# Mutating a nanobody against an anti-sigma factor antagonist

The target is an anti-sigma factor antagonist from a Thermoleophilaceae bacterium, possibly one domain of the full protein. The site is a patch of helices and adjoining loops, where exposed hydrophobic side chains lie among acidic residues and arginines.

Target sequence: MKLFSVEIAQRDGGIDVALSGEIDLSTIEELQERLKTPLEDDPGLIVLDLREVSFLDSSGLRLILRLNKRQEEGGGRLVLVRGGRRVARVLEVTGTDRQLEQVDDPAEIAAP

Starting nanobody: EVQLVESGGGLVQAGGSLRLSCVASGITVGDNSLAWYRQPPGNERDWVATIEGDKITYADSVKGRFTVSRDNAKNTLYLQMNSLEPEDTATYYCWDEQNLIWGQGTLVTVSS

This is the structural model for those sequences.
């Protein structure tokens, strides 16, 4: 089976979401379901860690952009921890890297 | 080498229909994750739909009006667009999720 996983941890004023494996049509529904309850709490900061993501398709990218829009509209933040070269290339060639706040190391992210 | 060639764009009246084609070479349409994007004049590219295997997902703005299908014998991906609105005016692109390749695009203009 694919090694897709989602780990969600609380942080002051937000959540950390660590993703692993392939984020695509075969996994997107599980990811959305895992995020449902944490998002109902309206976290001010969402840290989305892409370092273990091996593949990201347009369905996963849409989810990230919707999370970003949700956070912007609610006065919060979405910050991505940069994934590997392939994931970074996906963001670059689709033009979405300009819309998203990204860091190399989650320690760079100040508490809200 | 991977190539995607879109066709079928043109001028159509609001409420009308149009079918776009994306002929692929260097990949097999049925084995790859593919997407349709569109770029309205003066705007960023927007995701329209993604197909992987038997799974298809659509942007909310086109759901119920647009249908993705493919013909494996012709190695071609289709986008059937019904109930077209002026807001659907854009250059439509075929996208290969695995190889990160765009087609050249085909222009759709919807007049009021």
């Amino acid at each position: 089976m694919k090694l897709f996983s989602v780990e969600i941890a609380q942080r002051d004023g937000g959540i950390d979401v660590a993703l692993s494996g392939e984020i695509d049509l075969s996994t997107i529904e599980e990811l959305q379901e895992r995020l449902k309850t944490p998002l109902e709490d309206d976290p001010g900061l969402i840290v989305l860690d892409l370092r273990e993501v091996s593949f990201l398709d347009s369905s996963g990218l849409r989810l990230i952009l919707r999370l970003n829009k949700r956070q912007e509209e609610g006065g919060g933040r979405l910050v991505l921890v940069r994934g590997g070269r392939r994931v970074a290339r996906v963001l670059e060639v689709t033009g979405t890297d300009r819309q998203l706040e990204q860091v190399d190391d989650p320690a760079e992210i100040a508490a809200p | 080498e991977v190539q995607l060639v879109e066709s079928g764009g043109g001028l159509v009246q609001a409420g009308g229909s149009l079918r776009l084609s994306c002929v692929a070479s260097g990949i097999t349409v049925g084995d790859n994750s593919l997407a349709w994007y569109r770029q309205p004049p003066g705007n960023e590219r927007d995701w329209v739909a993604t197909i992987e295997g038997d799974k298809i997902t659509y942007a909310d703005s086109v759901k119920g009006r647009f249908t993705v299908s493919r013909d494996n014998a012709k190695n071609t991906l289709y986008l059937q667009m019904n109930s077209l609105e002026p807001e659907d005016t854009a250059t439509y692109y075929c996208w290969d999720e695995q190889n990160l390749i765009w087609g050249q695009g085909t222009l759709v203009t919807v007049s009021s």

All structures and binding effects here are computed, not measured, and may be mistaken. Numbering runs sequentially along each chain, without an antibody scheme. Each mutant is compared with the template, the best design so far, and mutations are always in the binder.

## K55I

K55 in CDR2 rests against target L25 and S26. With isoleucine here, predicted affinity falls. The mutant has no reliable pose, but a short, branched side chain may be a poor substitute for lysine's reach and charge.

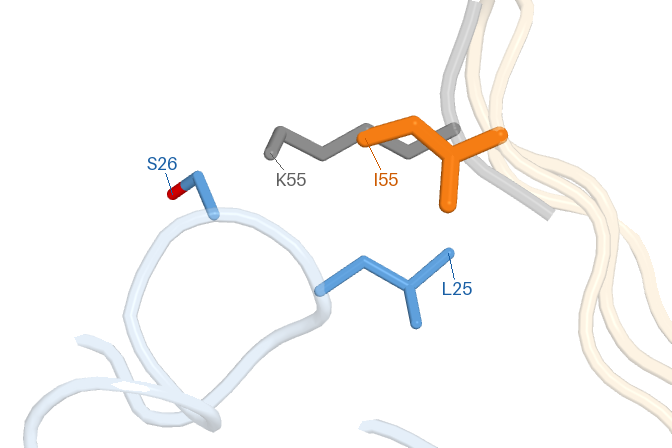
K55I beside target L25 and S26, with the old side chain gray, the new one orange and target residues blue. In every panel, a dashed line is a polar contact in that particular model; the text counts only contacts that most of the models share.

## S33T

S33 in CDR1 only grazes target D57. The threonine mutant scores far below the template and cannot be placed with confidence. So slight a contact does not explain the loss.

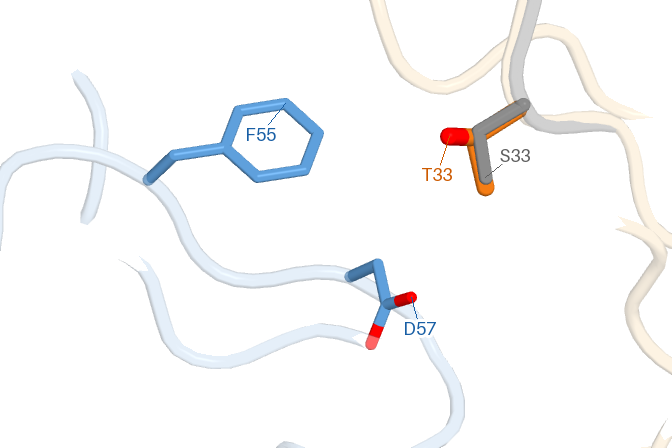
S33T overlaid on the template's pose, near target F55 and D57.

## Y58T+L100N

Y58 in CDR2 brushes target R62, while L100 in CDR3 lies against target R89 and V90. Predicted affinity falls sharply, leaving no dependable pose. A polar amide may suit the surface around that valine poorly, though either mutation could be responsible.

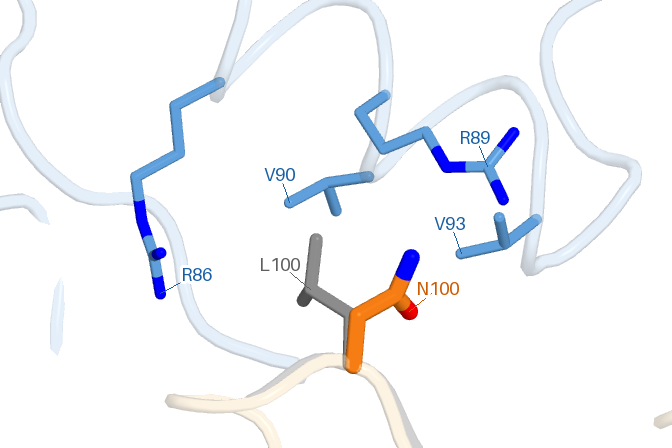
L100N overlaid on the template's pose, with target R86, R89, V90 and V93.

## E52Q

E52 in CDR2 touches target L25 and sits near two like charges, target D24 and D57. Predicted affinity rises with glutamine, and this mutant becomes the template. Q52 lies against both target D24 and L25, hydrogen bonding to the aspartate and the leucine's backbone. The amide probably relieves repulsion and supplies a donor while keeping nearly the same shape.

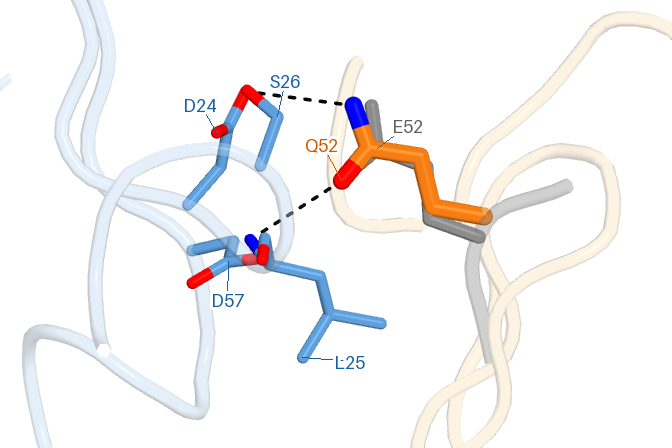
E52Q among target D24, L25, S26 and D57.

## A35V+T50H

A35 in CDR1 skims target S58, and T50 in CDR2 contacts target L25. The mutant scores about level with the template, which is kept. V35 remains marginal, while H50 holds the leucine and adds a hydrogen bond to target R62. That gain may be offset by lost packing, of binder Y37 and W47 on target S58 and of binder W95 on target T94.

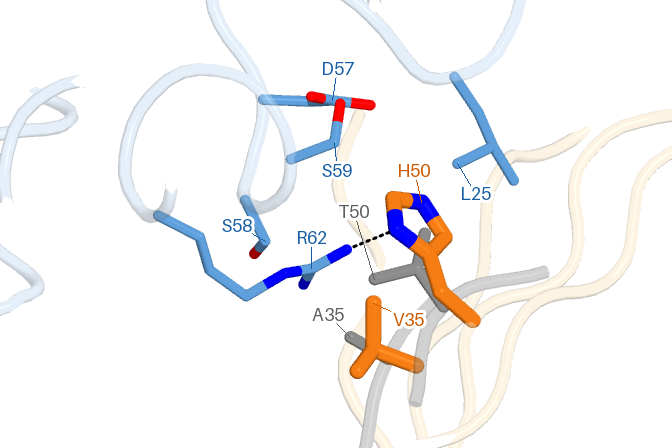
T50H and A35V with target L25, D57, S58, S59 and R62.

## K55R+L100I

In the template, K55 touches target L25, and L100 meets target R89 and V90. This pair scores above the template and replaces it. R55 reaches target S26 as well as L25, and I100 spreads its contacts to target R86 and V93. Both conservative changes seem to improve the fit, but their shares cannot be separated.

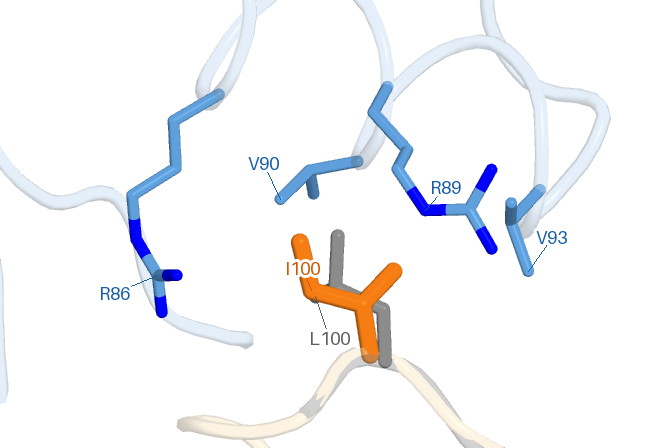
L100I against target R86, R89, V90 and V93.

## R55V

R55 lies along target L25 and S26. Shortening it to valine lowers predicted affinity. V55 hardly reaches the leucine, and binder Q52 loses both hydrogen bonds. As with isoleucine, the result suggests that this position benefits from length, positive charge or both.

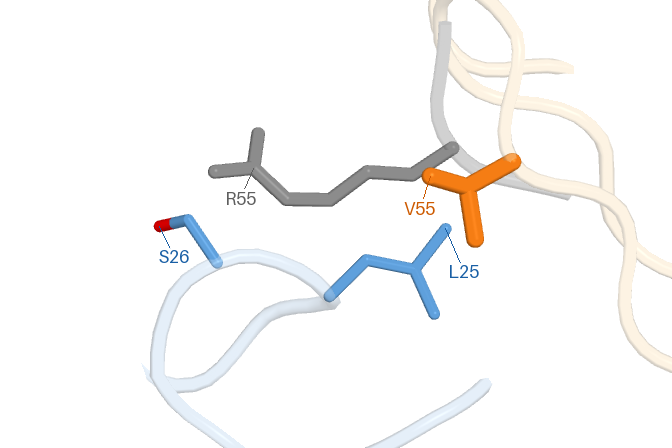
R55V beside target L25 and S26.

## T57R+E97D

Binder T57 in CDR2 touches target L25. E97 in CDR3 sits against target D57 and S58, hydrogen bonding to the serine's side chain and backbone and, through its own backbone, to target R86. Predicted affinity rises substantially, making this the new template.

R57 keeps the leucine contact and extends to target I28, a salt bridge with target E29 and a hydrogen bond to target Q32. D97 preserves the glutamate's contacts, including the close approach to target D57's like charge. Binder T50 takes over from Y37 in hydrogen bonding to target S58, and binder Q52 loses its hydrogen bonds. The arginine's new partners offer the clearest explanation, although the shorter acid may also contribute.

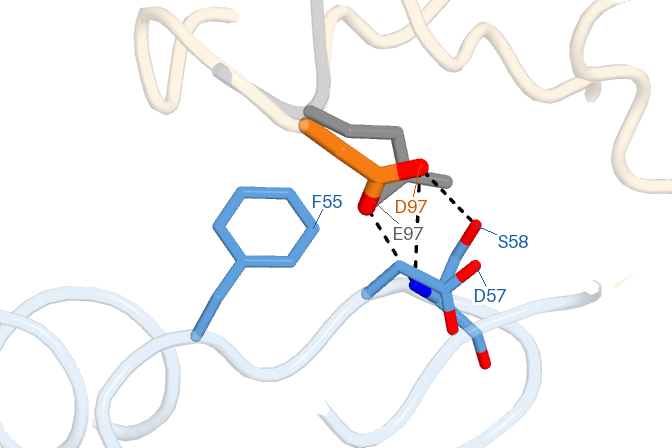
E97D with target F55, D57 and S58.

## T50Y+R57H

T50 now touches target L25 and bonds to target S58, while R57 spans target L25, I28, E29 and Q32. The mutant scores far below the template, with no trustworthy pose. Tyrosine may crowd the interface, and histidine probably cannot match arginine's reach.

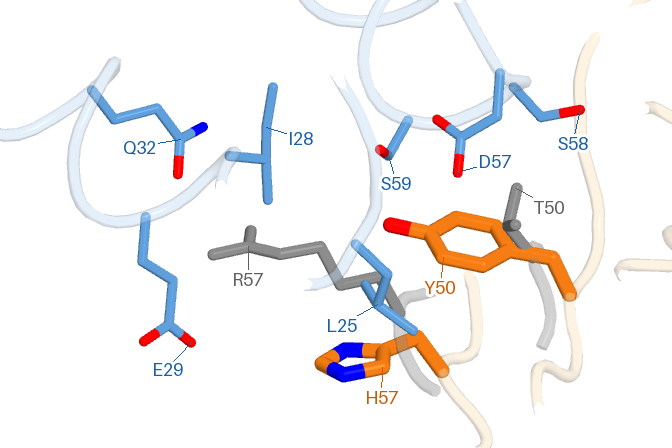
T50Y and R57H with target L25, I28, E29, Q32, D57, S58 and S59.

## I51A+R55V

I51 in CDR2 has only a glancing contact with target L25, whereas R55 covers target L25 and S26. Predicted affinity falls steeply. A51 stays peripheral, and V55 retains only the leucine. R55V was already unfavorable on an earlier template, and trimming I51 may also weaken the loop's internal support.

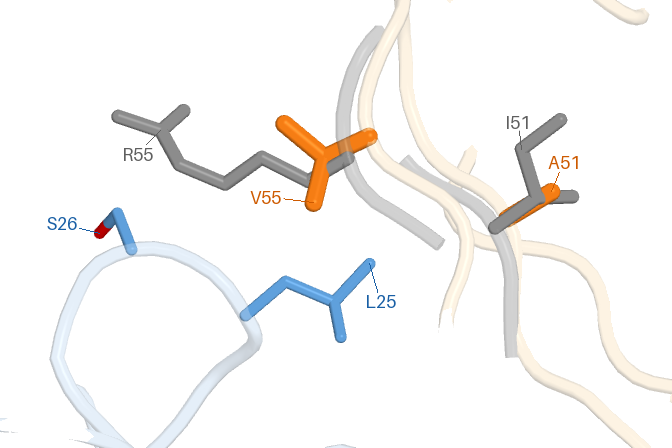
R55V and I51A near target L25 and S26.

## A35N+R57H

A35 sits at the edge of target S58, and R57 carries the salt bridge to target E29. Together these mutations score well below the template. N35 and Y37 of the binder gain hydrogen bonds to target S58, while binder T50 loses its bond and D97 its packing there. Binder Q52 regains its bond to the target backbone. H57 touches only target L25, so losing arginine's other partners plausibly outweighs the added bonds.

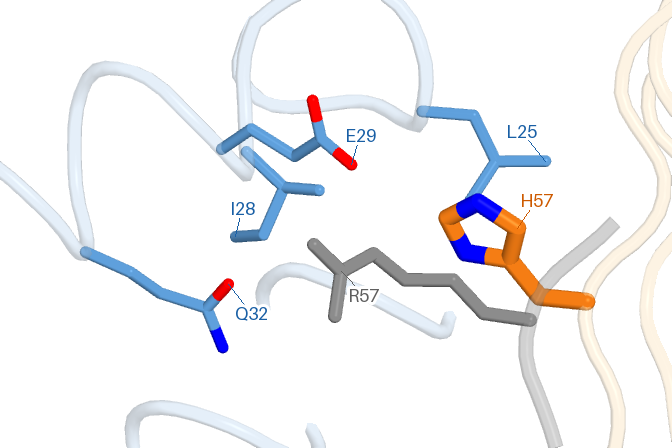
R57H with target L25, I28, E29 and Q32.

## D97Y+I100W

D97 hydrogen bonds to target S58 and R86, and I100 nestles against target R86, R89, V90 and V93. Predicted affinity drops a long way, and the pose becomes uncertain. Either aromatic ring could be too large for its place in CDR3.

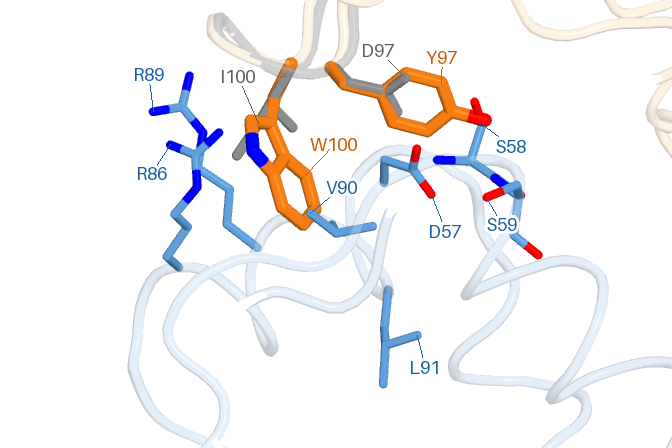
I100W and D97Y overlaid on the template's pose, with target D57, S58, S59, R86, R89, V90 and L91.

## R57P

R57 stretches from target L25 to I28, E29 and Q32. Proline here scores far below the template. Only the leucine contact survives, as with histidine, which supports the value of arginine's reach and charge. Proline may also strain the backbone.

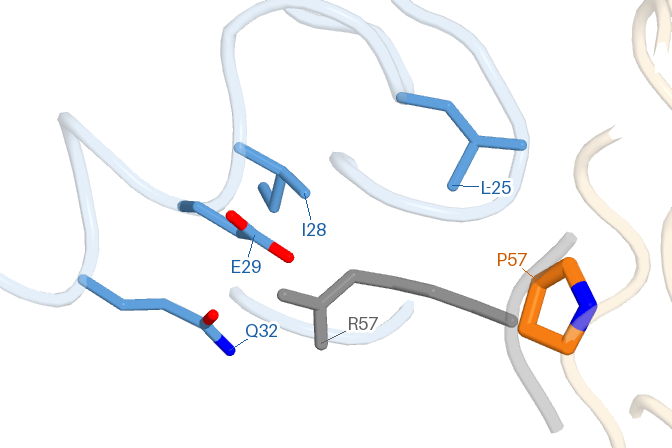
R57P beside target L25, I28, E29 and Q32.

## I100W

I100 contacts target R86, R89, V90 and V93. Tryptophan alone causes a large fall in predicted affinity, and no convincing pose emerges. The spot seems too confined for an indole, and this mutation could by itself account for the result of D97Y+I100W.

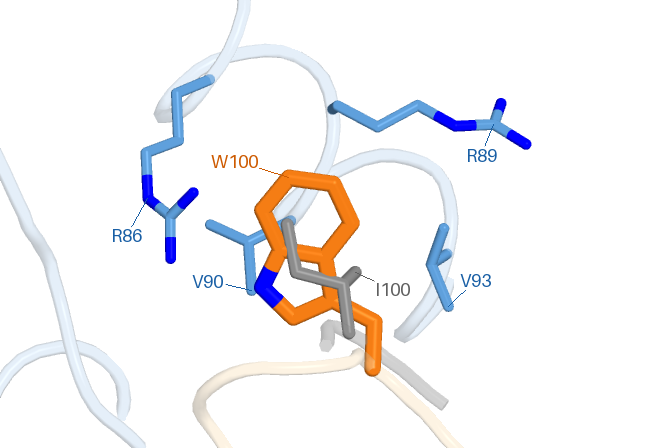
I100W with target R86, R89, V90 and V93.

## R55M+W95T

R55 rests on target L25 and S26, and W95 in CDR3 covers target V93 and T94. The mutant lands far below the template in score and has no well-defined pose. Methionine gives up the charge and threonine a broad hydrophobic face, and either loss could matter.

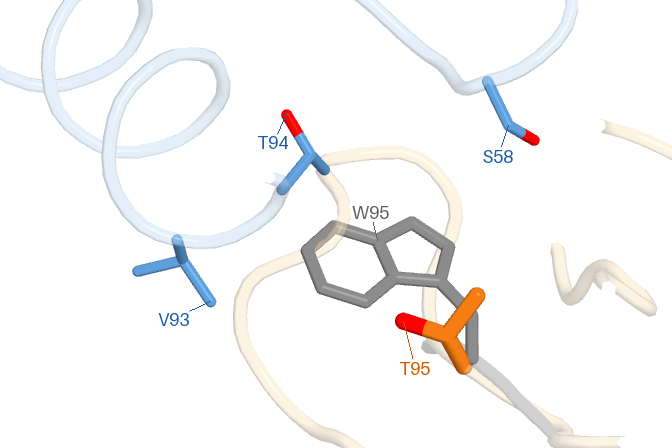
W95T overlaid on the template's pose, near target S58, V93 and T94.

## Q52M+I100A

In this template Q52 only brushes target D24, L25 and S26, while I100 lies against target R86, R89, V90 and V93. Predicted affinity falls. M52 fits more closely against its neighbors, and binder S33 gains a hydrogen bond to target D57. However, A100 keeps only target R89, and binder D97 loses its backbone bond to target R86. The weakened CDR3 contact is the likelier cause, though it is not isolated.

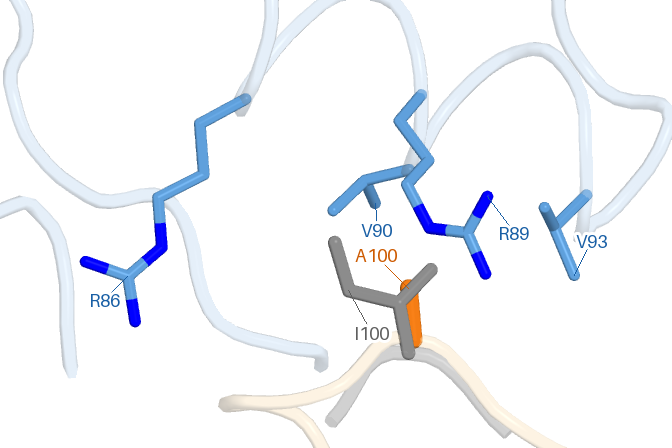
I100A with target R86, R89, V90 and V93.

## D97N

D97 bonds to target S58 and R86 while sitting close to the negative charge of target D57. The neutral amide scores far below the template. N97 removes that charge pairing and keeps the hydrogen bonds, losing only packing against the serine, and binder Q52 even regains contacts. These changes do not explain so large a fall. Unlike at binder position 52, neutralizing an acid near another acid does not pay.

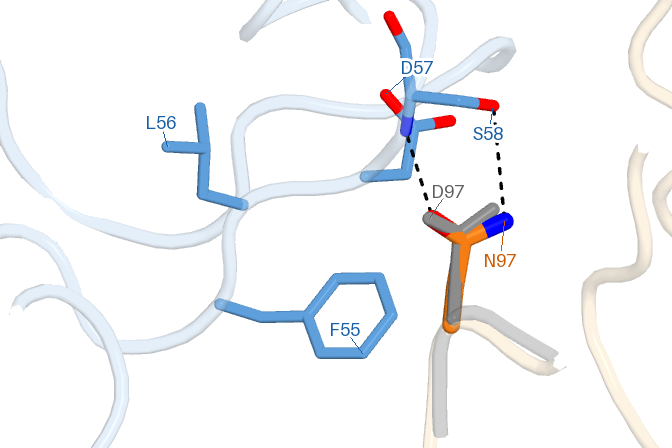
D97N among target F55, L56, D57 and S58.

## T50F

T50 touches target L25 and hydrogen bonds to target S58. Phenylalanine sends predicted affinity sharply down, with no credible pose. It cannot make that bond, and its ring, like tyrosine's, may be too bulky. The smaller, polar histidine was tolerated alongside A35V on an earlier template.

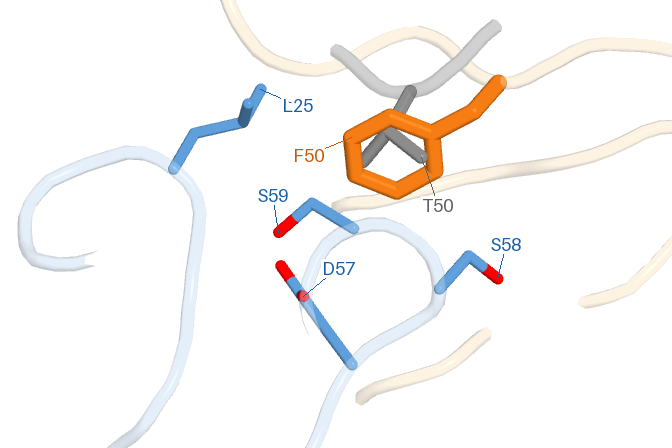
T50F with target L25, D57, S58 and S59.

## I56P

I56 in CDR2 makes minimal contact with target L25. The proline mutant scores far below the template, and its placement is unreliable. That contact explains little, but proline may distort the backbone between binder R55 and R57.

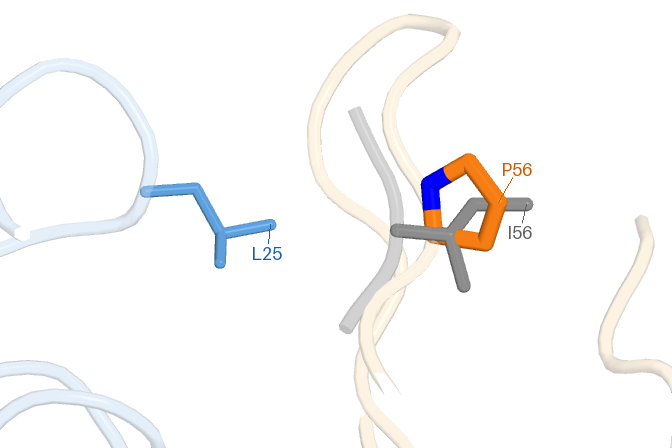
I56P overlaid on the template's pose, near target L25.

## The resulting design

The best design is E52Q+K55R+T57R+E97D+L100I. Its predicted affinity is far above that of the starting nanobody, and its interface is modelled with confidence.

Final sequence: EVQLVESGGGLVQAGGSLRLSCVASGITVGDNSLAWYRQPPGNERDWVATIQGDRIRYADSVKGRFTVSRDNAKNTLYLQMNSLEPEDTATYYCWDDQNIIWGQGTLVTVSS

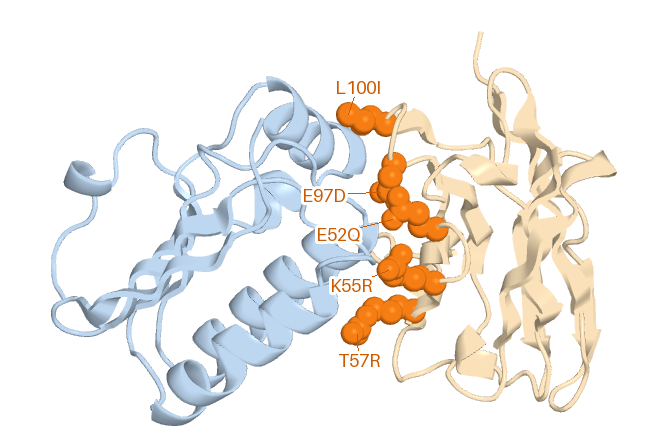
The whole final complex, with the target pale blue, the binder pale orange and the mutated side chains as orange spheres.

## What this target wants

In CDR2, the predictions favor long, positive side chains around target L25. Binder R55 covers target L25 and S26, and binder R57 reaches target I28, E29 and Q32. At binder position 52, glutamine is preferred to an acid, although its hydrogen bonds do not persist in the final model. Binder position 50 suits a modest polar residue, with threonine bonding to target S58.

In CDR3, they favor an acid at binder position 97, hydrogen bonded to target S58 despite the nearby target D57, and a medium aliphatic residue at 100, against target R86, R89, V90 and V93. Binder W95 covers target V93 and T94, and binder Q98 meets target F55 and R86. The framework adds Y37 and W47 around target S58, W102 by target V93 and T94, and E44 bonded to target Q99, none of them tested by mutation.

On the binder, the predictions argue against short hydrophobic residues at 55, giving up arginine at 57, proline at 56 or 57, phenylalanine at 50, tryptophan at 100 and asparagine at 97. Even lightly contacting positions deserve care, since S33T carries a large predicted cost.